Side-chain swaps in a minibinder against an acyl-CoA thioester hydrolase

The target is an acyl-CoA thioester hydrolase from Alicyclobacillus.

Target sequence: MKHETRIRVRFSDTDLNGHVNNAVYATYMEESRIAFVREVFPNDRLSLVLASLHIDYRAQTHYPEHQWVVATTWLTRIGRSSFEFYCEIRSEEGILLCEGTAVVVNFDFVTQTSQPLSDEVKARLSQYLVQKEDCDSTRV

Starting sequence of the 70-residue minibinder: SAREEAIRAKKGFLKAVEQLIEETKEELEELRREGDPKNAKRIRMLENELRDLQENARRLREEIKELESQ

The predicted pose of the binder on its target:
Amino acid sequence: MKHETRIRVRFSDTDLNGHVNNAVYATYMEESRIAFVREVFPNDRLSLVLASLHIDYRAQTHYPEHQWVVATTWLTRIGRSSFEFYCEIRSEEGILLCEGTAVVVNFDFVTQTSQPLSDEVKARLSQYLVQKEDCDSTRV
Amino acid sequence: SAREEAIRAKKGFLKAVEQLIEETKEELEELRREGDPKNAKRIRMLENELRDLQENARRLREEIKELESQ
Repeated sequence: MKHETRIRVRFSDTDLNGHVNNAVYATYMEESRIAFVREVFPNDRLSLVLASLHIDYRAQTHYPEHQWVVATTWLTRIGRSSFEFYCEIRSEEGILLCEGTAVVVNFDFVTQTSQPLSDEVKARLSQYLVQKEDCDSTRV
Repeated sequence: SAREEAIRAKKGFLKAVEQLIEETKEELEELRREGDPKNAKRIRMLENELRDLQENARRLREEIKELESQ
């Protein structure tokens, strides 16, 4: 299963040429991860720290003609204390603007240690896990 | 103290990053061994992740060393 977040592009997100600044896509991806956690774990206290972020920029979008992007997020790996997000950000017309991965760690700031994901958390995350042979086939 | 708390936090996170490095290496080695061209994109993404995690670990070690020398 894949999770979608619709994100509004603001004038302040754009450069002098009207294109969305590359740095802002990292913010959109973060918004997508926050929305995912809020919706999938509404009653859980899951404290995540970003350990890795990689973004590939594929195309430009122009403001004010395009005021929304859609972030599609799923999982590509579930570890003992961590999991990996994959995110695609597309224009309203479906043009892939950027894509990338984020690795997050379940971390307890009181003990300053990573914490294993519970079986219940892993079960919920597994609903969004996409199999390896389908990694490059996101059109289905 | 605040310094001691910072050292402990960085050591805790470093341990988590080191475990992620090992997990990432294992998956990367497995995919390379399979040799399936359908995995090329996944392999590139894992290579990028590994580099990021290794740099993160390097920075954490340096920060810890610097804090401990104060």

All structures and binding changes described here come from computational prediction rather than measurement.

The first variant combines F13L, R42K and E49M, and is classified as reducing predicted affinity. In the starting design, Phe13 on the binder's first helix rests against target Val49, Ala51 and Phe107. On its second helix, Arg42 forms a salt bridge with target Glu84, and Glu49 forms one with target Arg77. The variant cannot be placed reliably on the target, so its contacts are unknown, and no single swap can be blamed. The starting design remains the baseline, the best design so far and the one to which new swaps are applied.

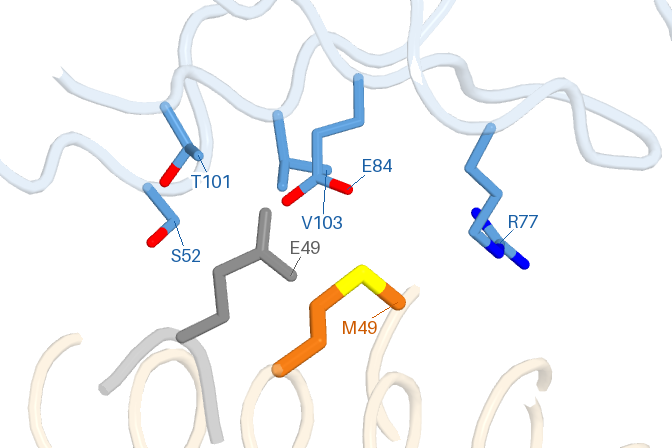
E49M is shown with the old side chain in gray, the new one in orange, and target residues, including Arg77, Glu84 and Val103, in blue. Here and below, any dashes link polar atoms that lie close in one sampled model; the text goes by what most predictions agree on, which may be fewer bonds.

E49I is predicted to favor complex formation strongly. Binder Glu49 pairs with target Arg77, but it also presses against Glu84, a like charge, and the nonpolar Val103. Isoleucine gives up the salt bridge and packs against target Glu84, Thr101 and Val103, while Arg77 gains a hydrogen bond from binder Thr24. A compact, branched, uncharged side chain probably fits this stretch of sheet while relieving the repulsion. This variant becomes the baseline.

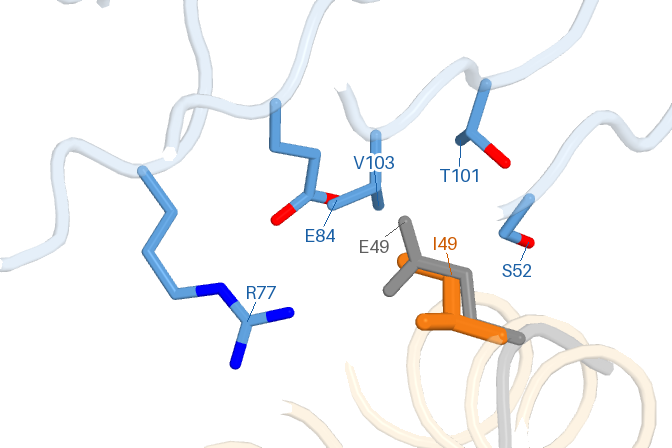
E49I is shown beside target Arg77, Glu84, Thr101 and Val103.

In terms of predicted binding, the I49M variant is severely impaired. Methionine still reaches target Glu84 and Val103 but loses Thr101. Being nonpolar is evidently not enough: isoleucine branches close to the backbone and may fill space that the longer, more flexible methionine leaves open. Ile49 stays.

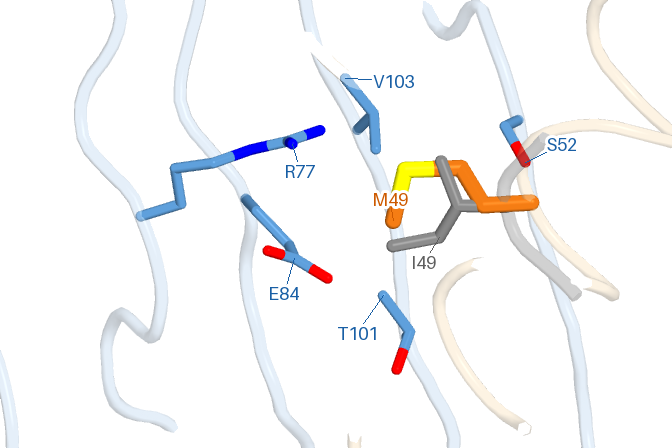
I49M is shown beside target Glu84, Thr101 and Val103.

Set against the baseline, the L31K variant shows superior predicted binding. Neither leucine nor lysine at this first-helix position holds a steady contact with the target. Elsewhere, binder Met45 gains packing against target Thr76, and binder Leu20 loses it against target Ser82. These shifts do not clearly explain the gain. Lys31 is carried forward.

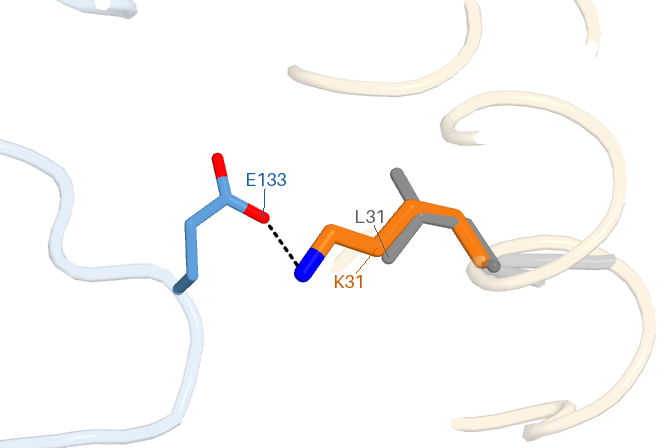
L31K is shown with target Glu133.

With I49K, the binder is predicted to underperform the baseline by a wide margin. Lysine forms a salt bridge with target Glu84 and still touches Val103, but it leaves Thr101 and brings a positive charge near Arg77. The hydrogen bonds from binder Thr24 to target Arg77 and from binder Asp52 to target Ser52 also disappear. The new salt bridge apparently cannot pay for the repulsion and poorer fit, and the swap is dropped.

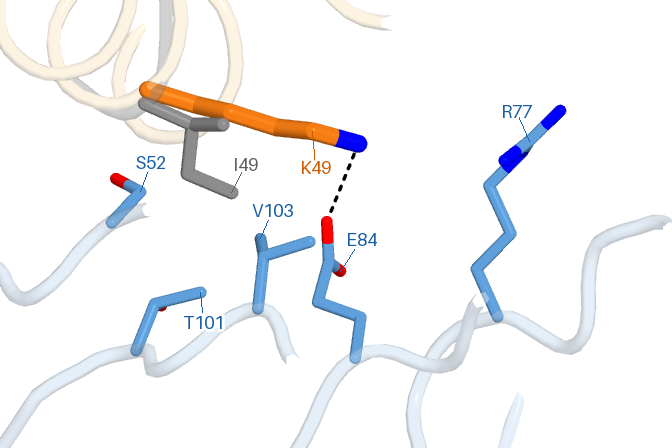
I49K is shown with target Arg77, Glu84 and Val103.

I49E is classified as sharply reducing predicted affinity. Restoring the original glutamate restores its salt bridge to target Arg77, along with its closeness to Glu84. Packing against target Thr101 and the hydrogen bond from binder Thr24 are lost. Because the target presents opposite charges side by side here, either charge on the binder probably meets repulsion as well as attraction. The baseline keeps isoleucine.

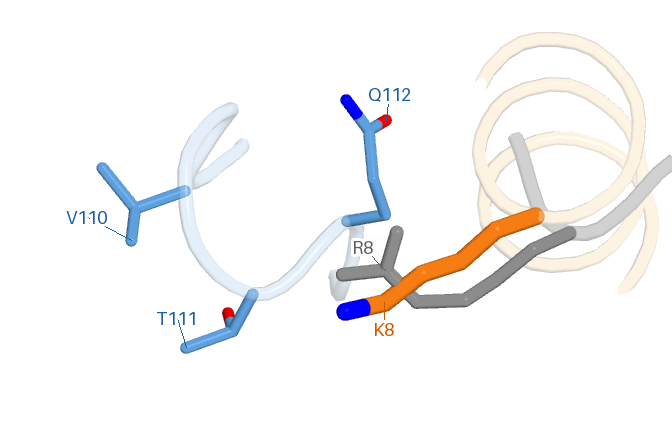
R8K is shown with target Val110, Thr111 and Gln112.

I have placed that paragraph ahead of its turn: R8K is tried before I49E, on the same baseline. R8K likely leaves complex formation about the same, by prediction. On the binder's first helix, Arg8 donates a hydrogen bond to the backbone of target Val110, whereas lysine only grazes Val110, Thr111 and Gln112. That bond seems to contribute little, and Arg8 is retained, so I49E is compared with an unchanged baseline.

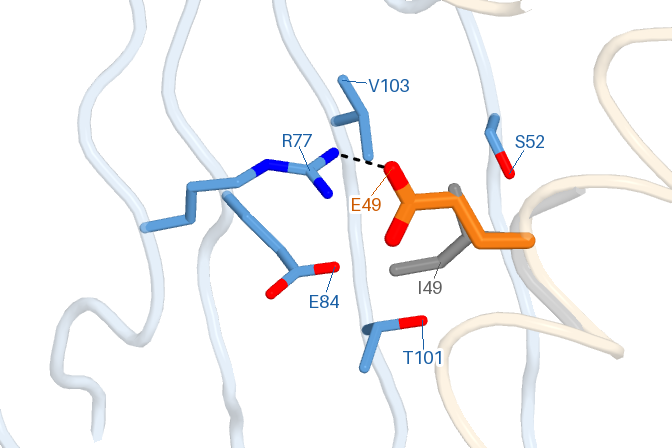
I49E is shown with target Arg77, Glu84 and Thr101.

For the variant combining G12A, E30R and K31L, modelled binding is greatly impaired. All three swaps lie on the first helix. Gly12 only brushes target Phe107 and Gln112, while alanine packs against Phe107. Position 30 has no lasting target contact in either form, and the restored Leu31 just grazes target Lys132. Binder Glu27 loses its salt bridge to target Arg77, and binder Met45 leaves target Thr76. Undoing the helpful L31K may contribute, but its effect cannot be separated from the others. None of the three is kept.

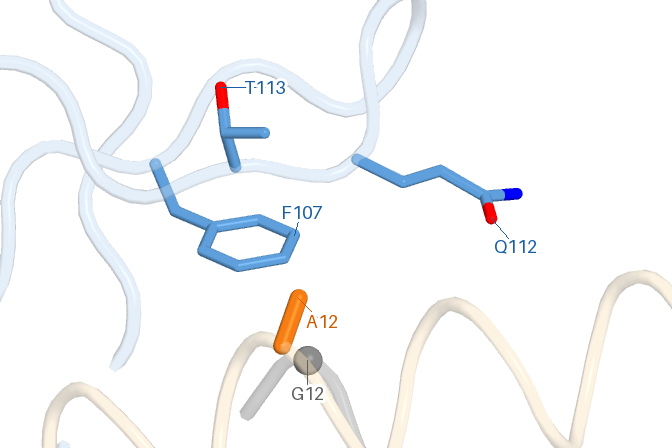
G12A is shown near target Phe107, Gln112 and Thr113.

Compared with the baseline, the D52Y variant has far inferior predicted binding. On the binder's second helix, Asp52 hydrogen bonds to target Ser52. Tyrosine instead packs against target His54 and hydrogen bonds to it. The large ring may be hard to accommodate where the helix lies against the sheet, though the contacts alone do not account for so large a loss. The baseline stands.

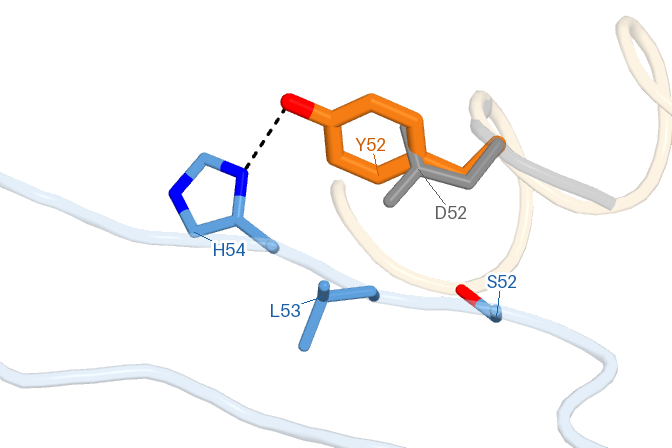
D52Y is shown beside target Ser52, Leu53 and His54.

A binder carrying R42W is expected to fall far short of the baseline. Binder Arg42 makes a salt bridge with target Glu84, despite lying near the positive Arg77. Tryptophan is bulky and cannot form that ion pair, and the variant has no dependable modelled position on the target. This suggests that the arginine helps hold the second helix in place, and it is retained.

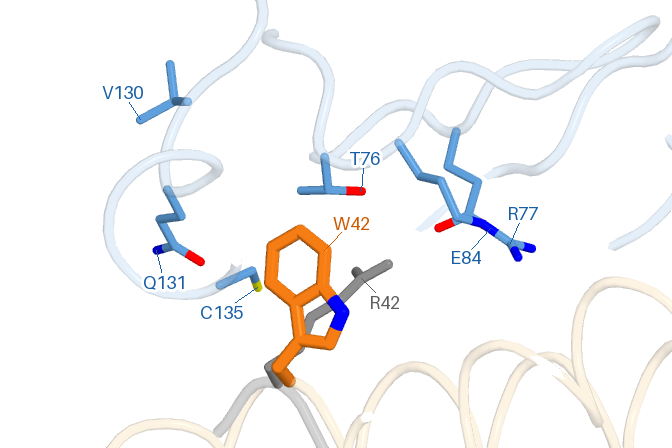
R42W is shown with target Thr76, Arg77 and Glu84.

R42G falls in the strongly affinity-reducing class, by prediction. With no side chain, binder position 42 loses the bridge to target Glu84 and makes only glancing contact with Lys132. Binder Met45 also comes away from target Thr101. Since both a very large and a very small residue fare badly, the missing salt bridge is a likelier common cause than size. Arg42 stays.

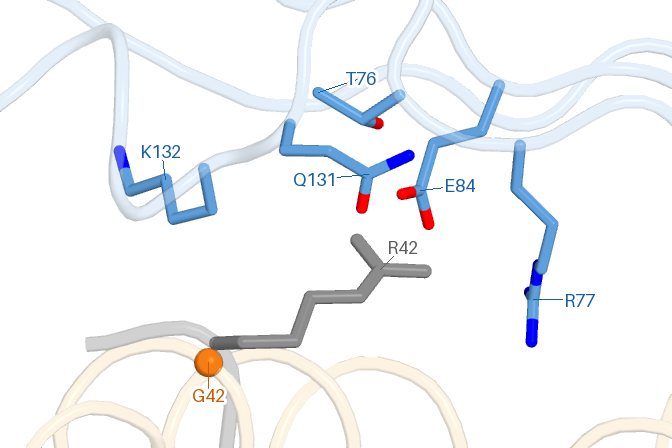
R42G is shown with target Arg77, Glu84 and Lys132.

Together, G12S, D52G and E55A are predicted to favor complex formation. Where binder Gly12 hardly met the target, serine packs against Phe107 and hydrogen bonds to the backbone of Gln112. On the second helix, Gly52 gives up the aspartate's hydrogen bond to target Ser52, which now bonds to the backbone of binder Ile49. Position 55 has no stable target contact before or after. Binder Phe13 gains target Val105, while binder Leu20 trades Val105 for Ser82. The serine's new contacts and a closer approach allowed by glycine are both plausible causes, but neither is tested alone. All three swaps enter the baseline.

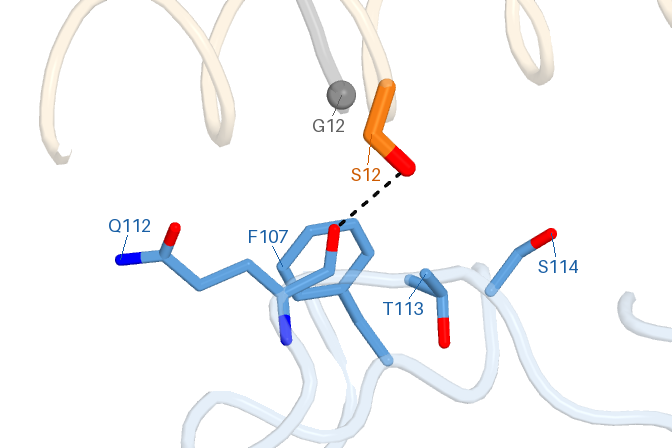
G12S is shown near target Phe107, Gln112, Thr113 and Ser114.

On this new background, I49M leaves predicted binding heavily impaired. Methionine again keeps target Glu84 and Val103 but misses Thr101, and its backbone no longer bonds to target Ser52. Binder Met45 loses target Thr76 and Thr101, and binder Ser12 loses its bond to target Gln112. The same result in a second setting strengthens the inference that shape matters here. Isoleucine is kept.

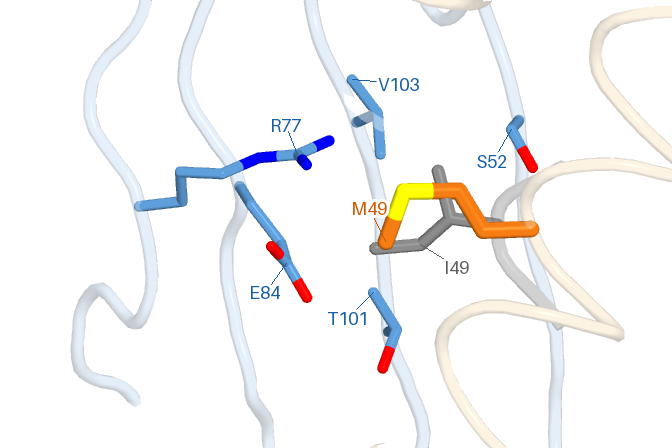
I49M is shown with target Ser52, Glu84, Thr101 and Val103.

When the N48F variant is set against the baseline, its computed binding is inferior. Asn48, on the binder's second helix, both touches target His54 and hydrogen bonds to it, whereas phenylalanine keeps only the packing. Binder Met45 shifts from target Thr76 to His54, and the backbone bond from binder Ile49 to target Ser52 is lost. Extra nonpolar surface seems a poor exchange for these polar contacts, so Asn48 remains.

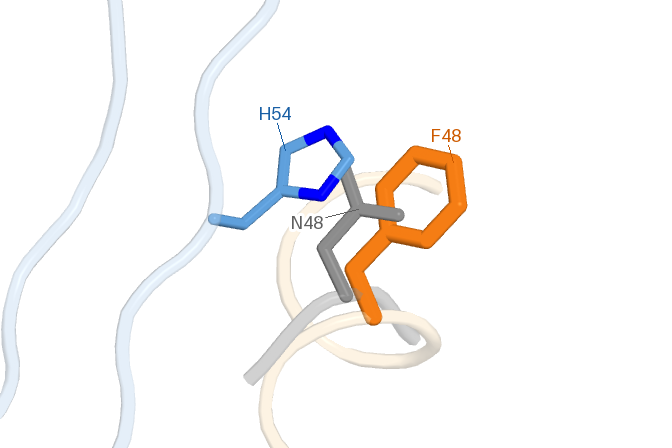
N48F is shown beside target His54.

With S12P, F13P and K38L, the binder is predicted to underperform the baseline. Pro12 touches target Phe107 and Gln112 but lacks the serine's hydrogen bond. Pro13 retains only Phe107 from the target patch of Val49, Ala51, Val105 and Phe107 that phenylalanine covered. On the second helix, Leu38 skims target Cys135, where lysine had no steady partner. Proline has no backbone amide hydrogen, so two in a row may also distort the first helix, which would fit the packing lost by binder Ala9 and Leu20. The individual effects are unresolved, and all three swaps are discarded.

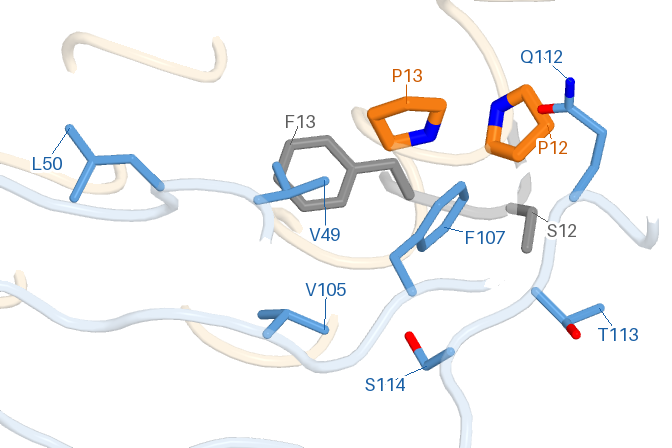
F13P and S12P are shown with target Val49, Val105, Phe107 and Gln112.

E5F is classified as enhancing predicted affinity. Near the start of the first helix, Glu5 scarcely reaches target Gln112. Phenylalanine packs against that residue and hydrogen bonds to it through the binder backbone. Binder Ala9 gains target Phe109, and binder Asn56 gains a bond to the backbone of target Leu50. In exchange, binder Leu20 leaves target Ser82 and Val103, and binder Thr24 loses its bond to target Arg77. The ring probably seats this end of the helix well enough to outweigh those losses. Phe5 joins the baseline.

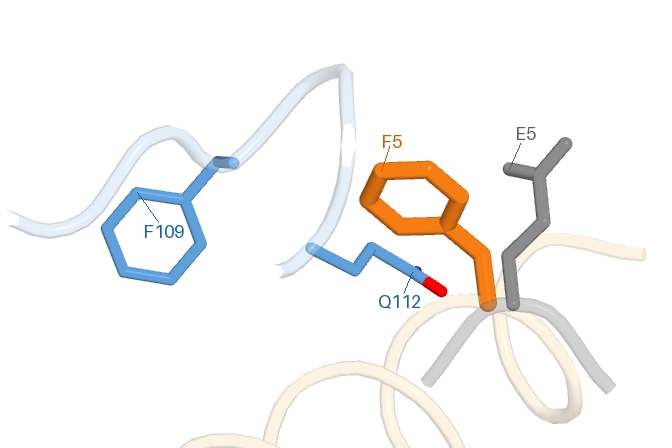
E5F is shown near target Phe109 and Gln112.

S69A is expected to leave complex formation essentially unaffected. The position lies at the far end of the second helix, where neither serine nor alanine steadily engages the target. Binder Ala9 loses its contact with target Phe109 at no evident cost. The baseline keeps Ser69.

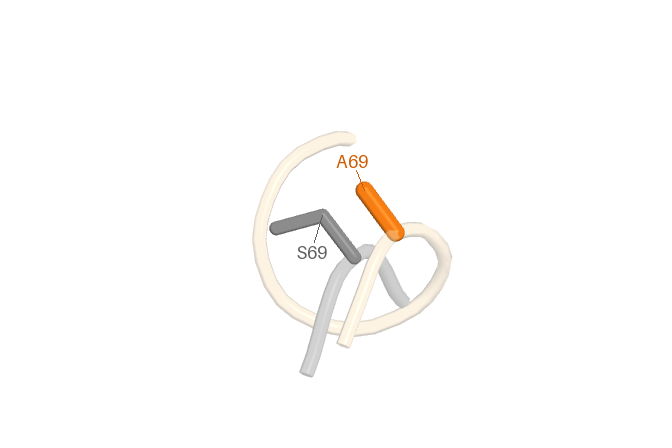
S69A is shown with no target residue close enough to be drawn.

As for predicted binding, the R42L variant is badly impaired. Leucine suits a helix but cannot replace the salt bridge from binder Arg42 to target Glu84, and no reliable arrangement of the complex emerges. Like tryptophan and glycine, it points to a need for arginine's charge and reach. The swap is not kept.

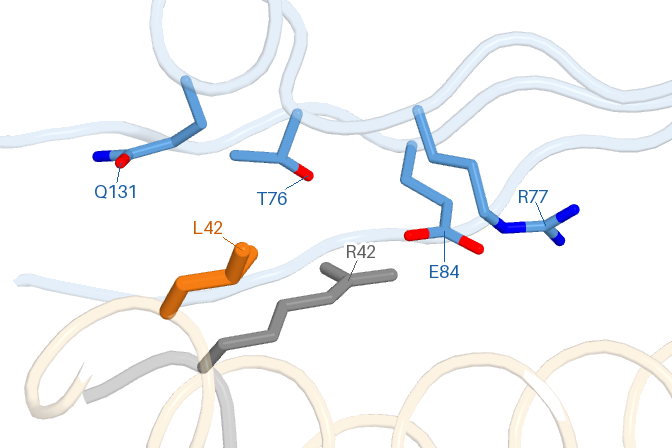
R42L is shown with target Thr76, Arg77, Glu84 and Gln131.

The best design overall is the baseline established by E5F, which carries E5F, G12S, L31K, E49I, D52G and E55A. It is predicted to bind far better than the starting design, and its interface is modelled with confidence.

Final sequence: SAREFAIRAKKSFLKAVEQLIEETKEELEEKRREGDPKNAKRIRMLENILRGLQANARRLREEIKELESQ

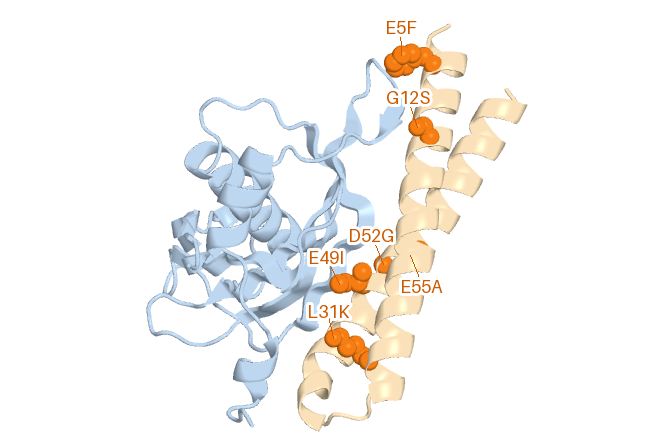
The whole final complex is shown with the target in pale blue, the binder in pale orange, and the side chains that differ from the start as orange spheres.

Against this target, the predictions most clearly favor two residues on the binder's second helix. Position 49 calls for the compact, branched, nonpolar isoleucine against target Glu84, Thr101 and Val103, and position 42 calls for an arginine paired with Glu84. Nearby, position 48 does better with an asparagine that hydrogen bonds to target His54 than with phenylalanine. Binder Met45 and Leu53 add packing and Asn56 bonds to the target backbone, although these three are never varied.

On the first helix, the favored design sets Phe5 against target Gln112, Ser12 against target Phe107 and Gln112, and Phe13 over the target's nonpolar patch of Val49, Ala51, Val105 and Phe107. The evidence for binder Ser12 and Phe13, like that for Gly52 and Ala55, comes only from combined swaps, and Lys31 is preferred to leucine for reasons the contacts do not reveal. The predictions argue against methionine or either charge at binder position 49, loss of Arg42, aromatic rings at 48 or 52 and, less certainly, prolines within the first helix.